# Reading an antibody interface with a Rieske domain protein

Our target is a Rieske domain-containing protein from Ktedonobacterales: MQYHVCHESDIPRGERRSYTVKNIPITLIHSEHGEFYAIYSICPHQRGPLGEGTLTGLTEANQPGDEFGYSRAGEIIRCPWHSFAFDVTTGSCLTAPDKYRVRTYQVKVDKQEVFLEI

Our starting binder is an antibody Fv: VH: QVQLVQSGAEVKKPGSSVKVSCKASGYTYDGDLSHWVRQAPGQGLEWMGVIIPSNGKTDYNQRFKGRVTITADESTSTAYMELSSLRSEDTAVYYCARSHQYTGMMLYWGQGTLVTVSS VL: DIVMTQTPLSLSVTPGQPASISCRSSRSLVDSEGDILLHWYLQKPGQSPQLLIYKAKILIIGVPDRFSGSGSGTDFTLKISRVEAEDVGVYYCSQSLEKPLTFGQGTKLEIK

A model of the two together, with the target as the first chain:
């Protein structure tokens, strides 16, 4: 079932907003590159408020001694309780991928309006 | 969220004019449409017209034969609907409503303004 | 002008029972992009209209999922799977394909 949630300008790039949709707490994230993602708002670790977490990018080095790269700004959310980091595009926990995953939801943008598939 | 607050109820004599205001507060977008819809007592909804507040462009339901003028004051975030040559049949609740550009959905509505035309 | 015809114009429902409202348009409401420009509003007693369903099938956030919309072309249906007391009011279909925007006559939903 599809829901109209908001206008895309309601959530500036790099920001998030929390909604309750069909009694499910969902956080809608507008990434720095202009894409929208939606995740379940509650951290799977100990039910921390993942939706209130810090939005960041990803710092990477390919080999020891390489310069660090920074990418994917606004696509990583870190739970404020224990700093578990989740990829908002896949729901995977970067720091414990075999233990934790957060549910993601499909987001569609049409003519600047944001829709959510549940 | 946008909130729309309209001016208060009015009692008018036939042949006069009424001007209803609709102030928008909260976040609005360039190209939003401001609509006016009326509802006679016990009757359905009737679209009167629309304005784009950012550029002043209007479109009207021809049923009103040019008696309706819709304007906007961007500095106060207020739209106005003026209905002239009032008749008893114009007794109704007048609503303002707002849609986003390109969607046609009236997502936000004012509280309504009762206009009574009686002799 | 596009004429919107609703049936029934009035309906009384026992709480917990389903309800169904039909809307018929005088022309197809499908635009050149394939979008269905039919919308449903509810006006609760003493309140302004509120948008429930956008483009025939899309719920507005905050609308309970016991509401659903279906149809295409000229025939559309709003369904409530289990009517609750808060659902009372007048339901209107509306088209936004052509100006002037037009509404159905309304369907008054009451609780028995």
């Amino acid at each position: 079932m599809q829901y109209h949630v908001c206008h895309e300008s309601d959530i500036p790039r790099g920001e998030r907003r929390s909604y309750t949709v069909k009694n499910i707490p969902i956080t809608l994230i507008h990434s720095e590159h202009g894409e929208f993602y939606a995740i379940y708002s509650i951290c799977p670790h100990q039910r921390g408020p993942l939706g209130e977490g810090t939005l960041t990018g990803l710092t990477e080095a390919n080999q020891p001694g390489d310069e660090f790269g920074y990418s994917r700004a606004g696509e990583i959310i870190r739970c404020p309780w224990h700093s578990f980091a989740f990829d908002v595009t896949t729901g995977s926990c970067l720091t414990a991928p075999d233990k934790y995953r957060v549910r993601t939801y499909q987001v569609k943008v049409d003519k600047q309006e944001v829709f959510l598939e549940i | 969220q946008v909130q729309l607050v309209q001016s208060g109820a009015e009692v008018k004599k036939p042949g006069s004019s009424v001007k209803v205001s609709c102030k928008a507060s909260g976040y609005t977008y360039d190209g939003d449409l401001s609509h006016w819809v009326r509802q006679a007592p016990g009757q359905g909804l009737e679209w009167m017209g629309v304005i784009i507040p950012s550029n002043g462009k209007t479109d009207y339901n021809q049923r009103f034969k040019g008696r309706v003028t819709i304007t906007a004051d961007e500095s106060t975030s207020t739209a106005y609907m003026e209905l002239s040559s009032l008749r008893s049949e114009d007794t109704a609740v007048y609503y303002c409503a707002r849609s986003h550009q390109y969607t046609g959905m009236m997502l936000y509505w004012g509280q309504g303004t009762l206009v009574t035309v009686s002799s | 002008d596009i004429v919107m015809t609703q049936t029934p114009l009035s309906l009384s429902v026992t709480p917990g029972q389903p309800a169904s409202i039909s809307c018929r348009s005088s022309r197809s409401l499908v635009d050149s992009e394939g979008d269905i420009l039919l919308h449903w509003y509810l006006q609760k007693p003493g309140q302004s209209p509120q948008l429930l369903i956008y483009k025939a099938k899309i719920l507005i956030i905050g609308v309970p999922d016991r509401f659903s919309g279906s149809g295409s072309g000229t025939d559309f249906t709003l369904k409530i799977s289990r009517v609750e007391a808060e659902d009372v009011g007048v339901y209107y279909c509306s088209q936004s394909l052509e100006k002037p925007l037009t509404f159905g006559q309304g369907t008054k939903l009451e609780i028995k």

Binder residues carry HC or LC, for heavy or light chain; all others are the target's. Numbering runs sequentially along each chain. Every structure and outcome here comes from computation, with nothing measured at the bench.

The site lies mostly on strands. LC CDR2 pairs backbone to backbone with the target's first strand at Gln2 and His4. HC CDR1 meets a helix at Ser9 and Asp10, and nearby sits a charged patch: Asp110, Lys111 and Glu113.

We build each design on the best so far, called the reference, and compare the two.

## Leucine at LC 55

We begin with leucine in place of LC Lys55, a CDR2 residue that forms a salt bridge with Asp110. The prediction places this design far below the reference. No reliable pose emerges, plausibly because leucine leaves the target's carboxylate without a positive partner.

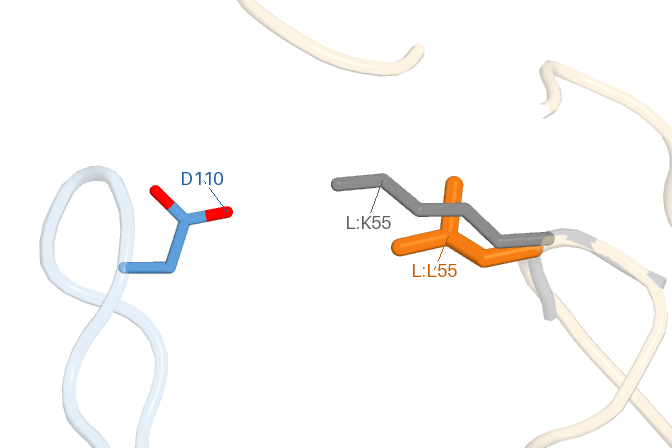
Leucine (orange) in place of LC Lys55 (gray), overlaid on the reference pose beside target Asp110 (blue). Throughout, dashed lines are the polar contacts of just the one model drawn; the text counts only contacts that most of the models share.

## Tryptophan at HC 29, glutamate at LC 35, tyrosine at LC 59

We put tryptophan in place of HC Tyr29, which touches His7 and Ser9 and hydrogen-bonds to Asp10; glutamate in place of LC Asp35, which pairs with Lys111 but sits near like-charged Asp110; and tyrosine in place of LC Leu59, which rests against Met1 and Tyr3.

Predicted binding is about as strong as in the reference, which stays. LC Tyr59 preserves the packing and backbone bonds, while the other two lose steady contact. Relief of charge repulsion may offset those losses.

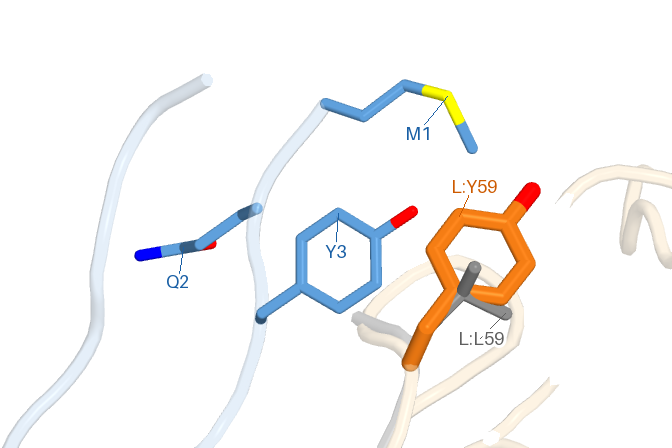
Tyrosine in place of LC Leu59, with target Met1, Gln2 and Tyr3.

## HC Phe29, Leu102 and Phe107 with LC Leu58

Now take phenylalanine in place of HC Tyr29, Asp10's partner, and leucine in place of LC Ile58, which nestles against Gln2, Tyr3, His4 and Phe115. CDR3 gets leucine in place of HC Tyr102 and phenylalanine in place of HC Leu107, which graze Lys111 and His4 respectively.

Grafting these on greatly loosens the modelled grip. We have no dependable pose, though the missing hydroxyl and altered branching at LC 58 are suspects.

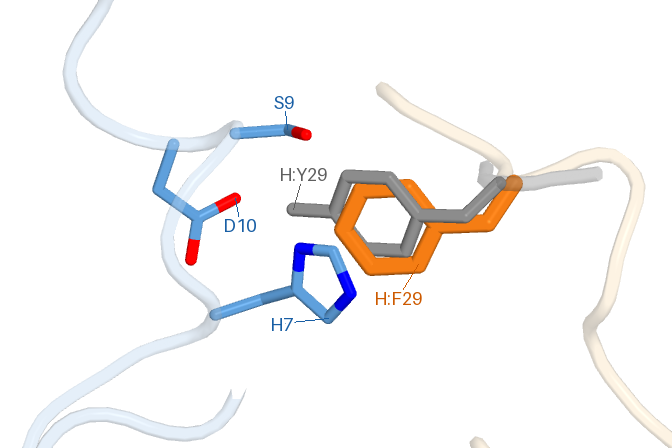
Phenylalanine in place of HC Tyr29, overlaid on the reference pose with target His7, Ser9 and Asp10.

## HC Asn31, Ser55, Thr100 and Gly102

Here we have asparagine in place of HC Gly31 and serine in place of HC Asn55, neither previously in steady contact. CDR3 takes threonine in place of HC His100, which lies against His7 and Glu113, and glycine in place of HC Tyr102, which brushes Lys111.

The complex shows improved predicted binding, and all four mutations carry forward. HC Thr100 hydrogen-bonds to Glu113, the HC Gly102 backbone bonds to Lys111, and HC Thr103 settles against that lysine. HC Asn31 grazes Gln112, HC Ser55 stays clear, and LC CDR2 loses some contact with Gln2, His4 and Val21. Smaller side chains may let CDR3 approach the charged patch, but we cannot credit any single mutation.

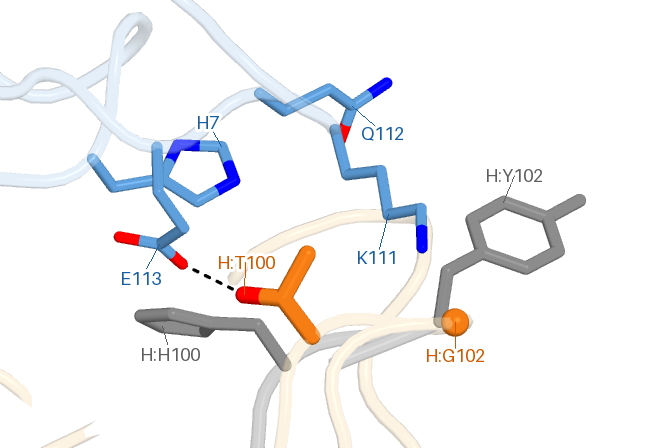
Threonine and glycine in place of HC His100 and Tyr102, with target His7, Lys111, Gln112 and Glu113.

## HC Pro100 with LC Arg55, Lys60 and Leu61

Consider proline in place of HC Thr100 and arginine in place of LC Lys55, the partners of Glu113 and Asp110. Add lysine in place of LC Ile60, which touches His4, and leucine in place of LC Ile61, which meets His4, Val5 and Tyr19.

The computation ranks this far below the reference, with no trustworthy pose. Proline removes a hydroxyl and constrains the backbone, one possible cause among several.

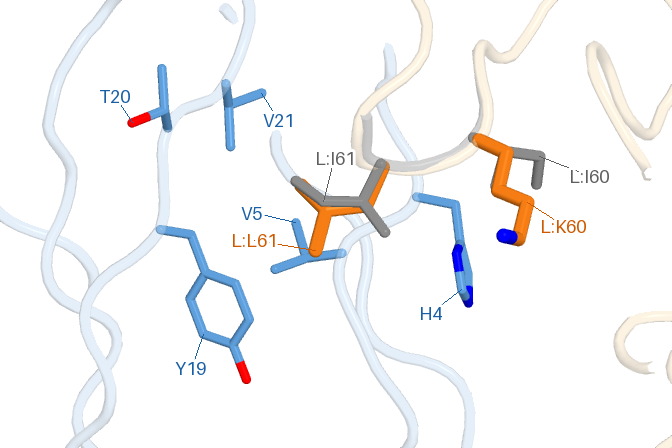
Lysine and leucine in place of LC Ile60 and Ile61, overlaid on the reference pose near target His4, Val5 and Tyr19.

## Methionine at HC 31

Next is methionine in place of HC Asn31, which only just reaches Gln112. Binding is predicted to be much weaker, and the pose becomes uncertain. So faint a contact doesn't explain so large a loss.

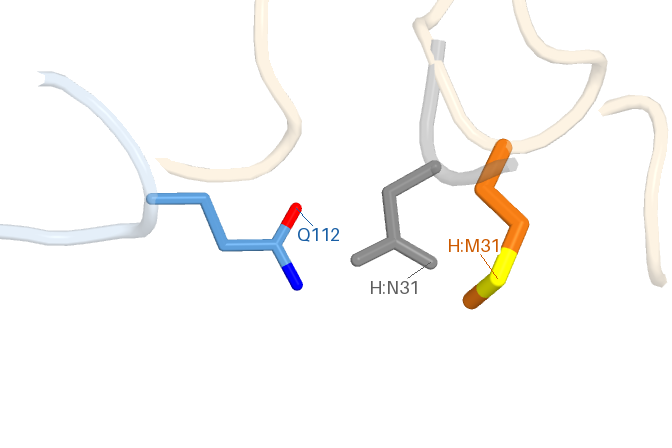
Methionine in place of HC Asn31, overlaid on the reference pose with target Gln112.

## HC Trp29 and Ile100 with LC Tyr58 and Val59

We try tryptophan in place of HC Tyr29 and isoleucine in place of HC Thr100, which hydrogen-bond to Asp10 and Glu113. Along the target's first strand go tyrosine in place of LC Ile58 and valine in place of LC Leu59.

Together they sharply loosen the predicted grip. No pose is convincing, perhaps because polar contacts and strand packing are disturbed at once.

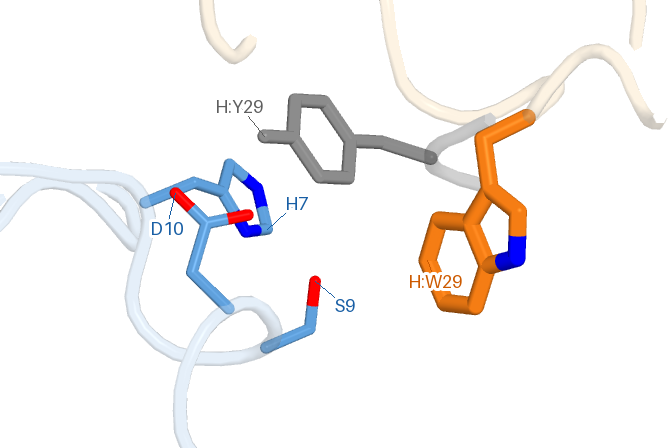
Tryptophan in place of HC Tyr29, overlaid on the reference pose with target His7, Ser9 and Asp10.

## HC Gln31 with LC Val58, Asn59 and Val61

This design has glutamine in place of HC Asn31, beside Gln112. It also has valine in place of both LC Ile58 and LC Ile61, and asparagine in place of LC Leu59, all lining the first strand.

Following these mutations, modelled binding is severely impaired and the placement unreliable. Reduced hydrophobic surface along the strand is a reasonable guess at why.

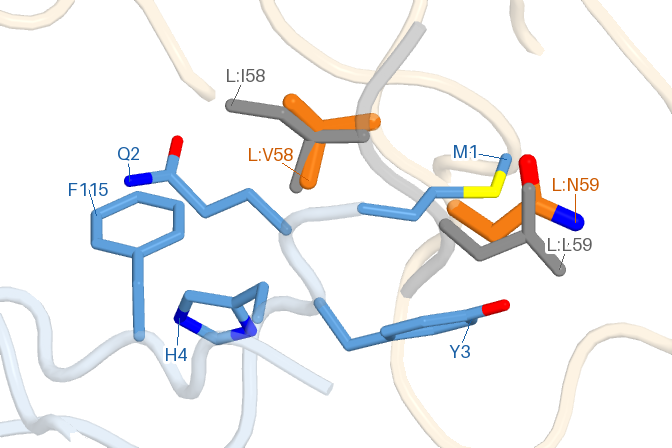
Valine and asparagine in place of LC Ile58 and Leu59, with target Met1 through His4 and Phe115.

## HC Thr27 and Gly31 with LC Leu60

Take threonine in place of HC Tyr27, which by now has no steady contact; glycine in place of HC Asn31, near Gln112; and leucine in place of LC Ile60, against His4.

The prediction falls far below the reference, without a settled pose. These modest contacts explain little, though CDR1's shape might change.

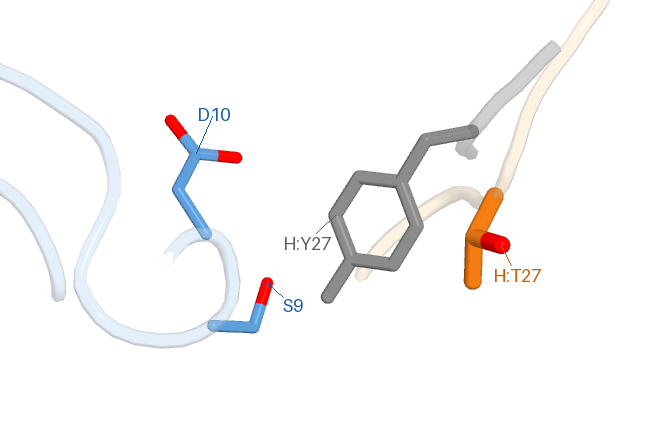
Threonine in place of HC Tyr27, overlaid on the reference pose with target Ser9 and Asp10.

## Serine at HC 29

What about serine in place of HC Tyr29, which leans on His7 and bonds to Asp10? Predicted binding is weaker than in the reference. Serine loses both contacts and merely brushes Gln112, so it is probably too short. Ring bulk may matter more than the hydrogen bond, since one tryptophan design held level without that bond.

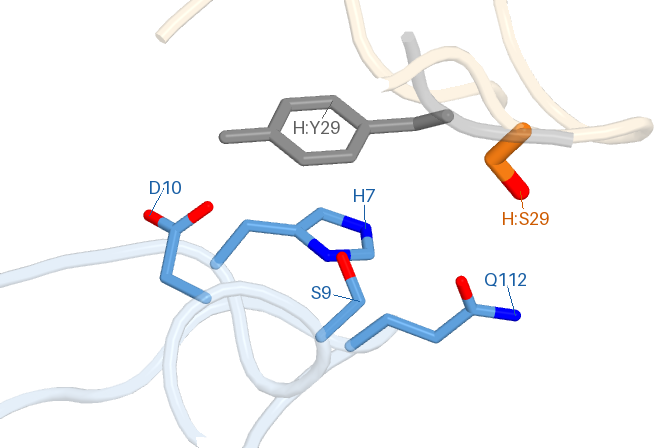
Serine in place of HC Tyr29, with target His7, Ser9, Asp10 and Gln112.

## HC Arg100 with LC Arg55 and Asn58

Now we put arginine in place of both HC Thr100 and LC Lys55, which engage Glu113 and Asp110, and asparagine in place of LC Ile58, which contacts the first strand and Phe115.

The computed grip loosens drastically, leaving no credible pose. Arginine complements those acids in charge but may be too bulky, or losing the isoleucine may be enough.

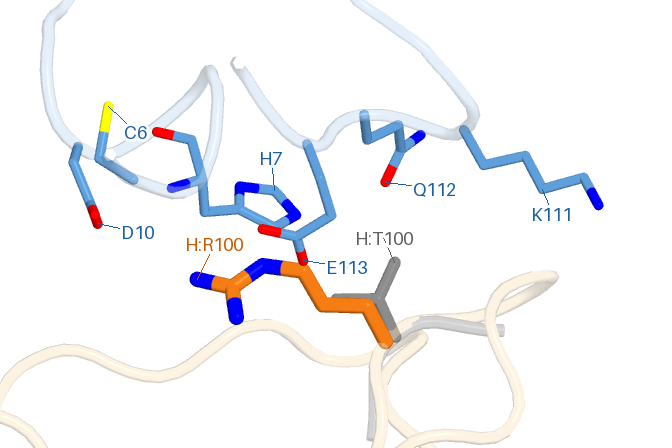
Arginine in place of HC Thr100, overlaid on the reference pose near target His7, Lys111 and Glu113.

## HC Arg102 and Leu105 with LC Ser57

Here come arginine in place of HC Gly102, whose backbone bonds to Lys111; leucine in place of HC Met105, which touches His4, Glu113 and Phe115; and serine in place of LC Lys57, which skims Met1 and Gln2.

The complex shows greatly impaired predicted binding and no clear arrangement. Arginine could repel Lys111, and branched leucine may fit less well than flexible methionine.

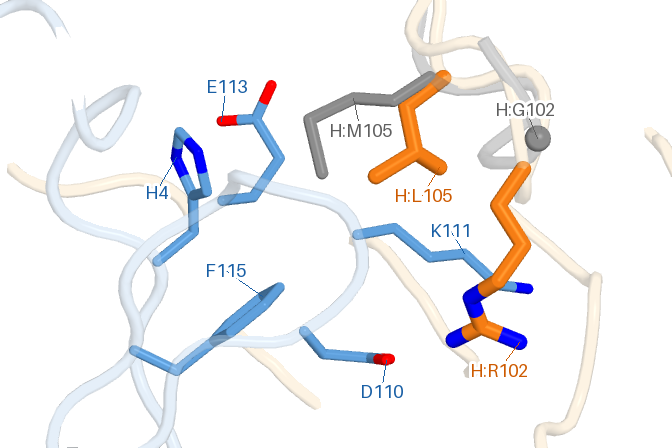
Arginine and leucine in place of HC Gly102 and Met105, overlaid on the reference pose near target His4, Lys111 and Glu113.

## Lysine at HC 101

We turn to lysine in place of HC Gln101, a CDR3 residue scarcely touching Lys111. The prediction places it above the reference, so we keep it. The lysine itself still hardly meets the target, but LC Leu59 regains its backbone bond to Gln2, and LC Ile61 its packing against His4 and Val21. The benefit may therefore be indirect.

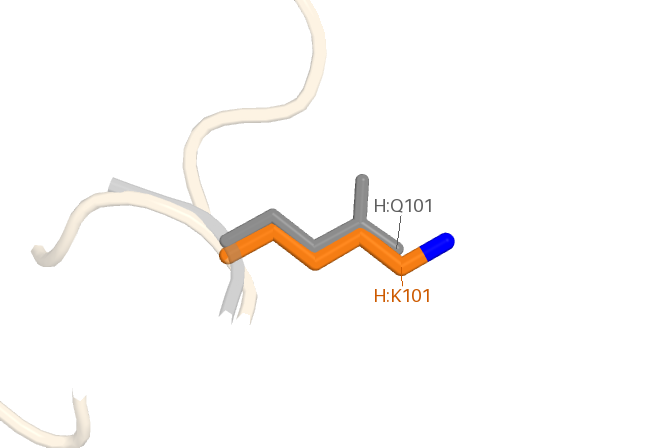
Lysine in place of HC Gln101, with no target residue close enough to draw.

## HC Pro102 with LC Phe54 and Phe59

This design puts proline in place of HC Gly102, now only grazing Lys111. It adds phenylalanine in place of both LC Tyr54, a framework residue against Phe115, and LC Leu59, against Met1 and Tyr3.

Binding is expected to be far weaker. Each new residue retains its predecessor's contacts, yet HC Thr103 loses its packing with Lys111, and LC Asp65 with Lys22. Proline may distort CDR3, though its effect isn't isolated.

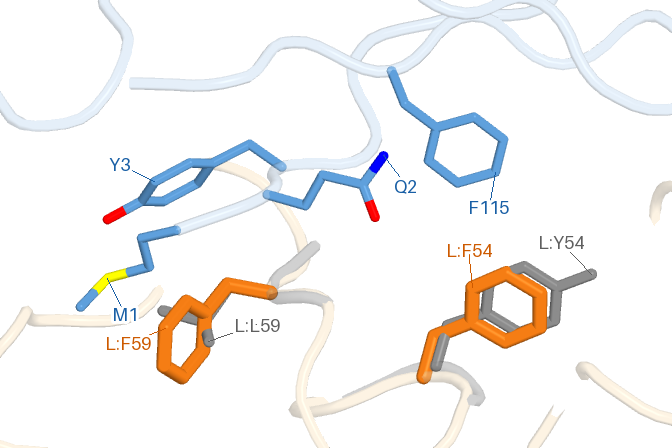
Phenylalanine in place of LC Tyr54 and Leu59, with target Met1, Gln2, Tyr3 and Phe115.

## Tyrosine at LC 58

Consider tyrosine alone in place of LC Ile58, among Gln2, Tyr3, His4 and Phe115. It greatly loosens the predicted grip, and no pose can be trusted. The ring is probably too large for a spot that suits isoleucine's particular shape.

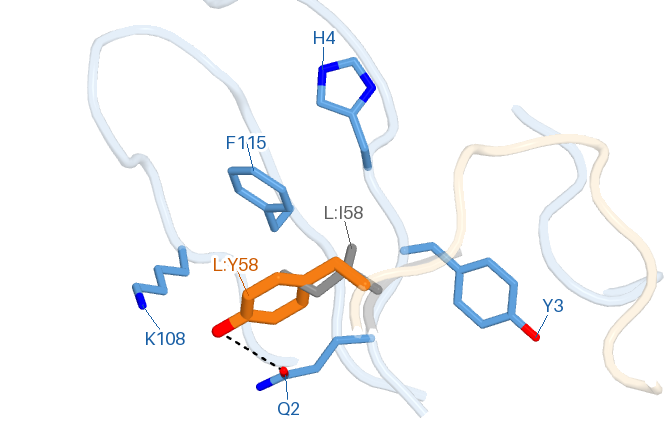
Tyrosine in place of LC Ile58, with target Gln2, Tyr3, His4, Lys108 and Phe115.

## HC Ala34, Asp52 and Ala58

In CDR1 and CDR2 we put alanine in place of HC Ser34, aspartate in place of HC Ile52 and alanine in place of HC Thr58. None of the old residues steadily touches the target.

Following these mutations, predicted binding improves, and they carry forward. The new residues make no steady contact either, so the interface doesn't explain the gain.

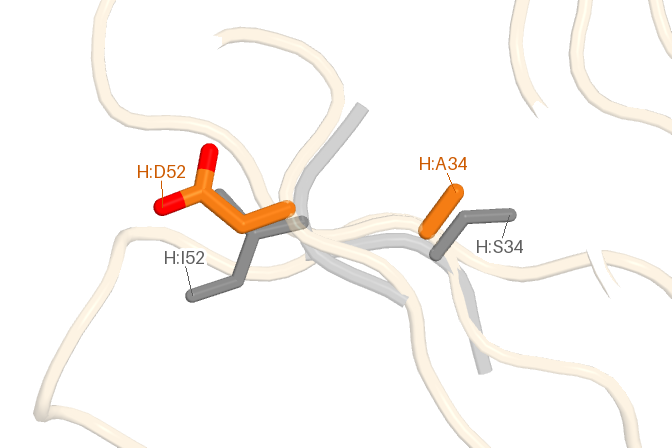
Alanine and aspartate in place of HC Ser34 and Ile52, with no target residue close enough to draw.

## What this target wants

That last design is our best, combining HC Asn31, Ala34, Asp52, Ser55, Ala58, Thr100, Lys101 and Gly102 with the original LC: VH: QVQLVQSGAEVKKPGSSVKVSCKASGYTYDNDLAHWVRQAPGQGLEWMGVIDPSSGKADYNQRFKGRVTITADESTSTAYMELSSLRSEDTAVYYCARSTKGTGMMLYWGQGTLVTVSS VL: DIVMTQTPLSLSVTPGQPASISCRSSRSLVDSEGDILLHWYLQKPGQSPQLLIYKAKILIIGVPDRFSGSGSGTDFTLKISRVEAEDVGVYYCSQSLEKPLTFGQGTKLEIK

It is predicted to bind far better than the start, with moderate confidence in the interface.

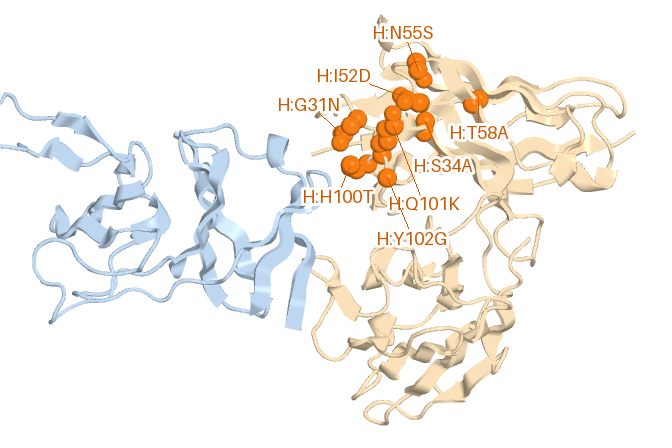
The final complex, with the target pale blue, the binder pale orange and mutated side chains as orange spheres.

The predictions favor an aliphatic LC CDR2 along the target's first strand: LC Ile58 against Phe115, LC Ile60 against His4, and LC Leu59 and LC Ile61 supplying backbone bonds. They also favor LC Lys55 opposite Asp110.

On HC, they favor tyrosine at 29 for His7 and Asp10, and asparagine at 31, which ends up hydrogen-bonded to His7 and Gln112. In CDR3, they favor small residues at the charged patch, HC Thr100 for Glu113 and HC Gly102 for Lys111, alongside HC Lys101 and with HC Met105 against His4.

The clearest things to avoid come from single mutations: a hydrophobic replacement for LC Lys55, a large ring at LC 58, methionine at HC 31 and serine at HC 29. Proline or arginine at HC 100 or 102 also looks unfavorable, though we see those only in combination.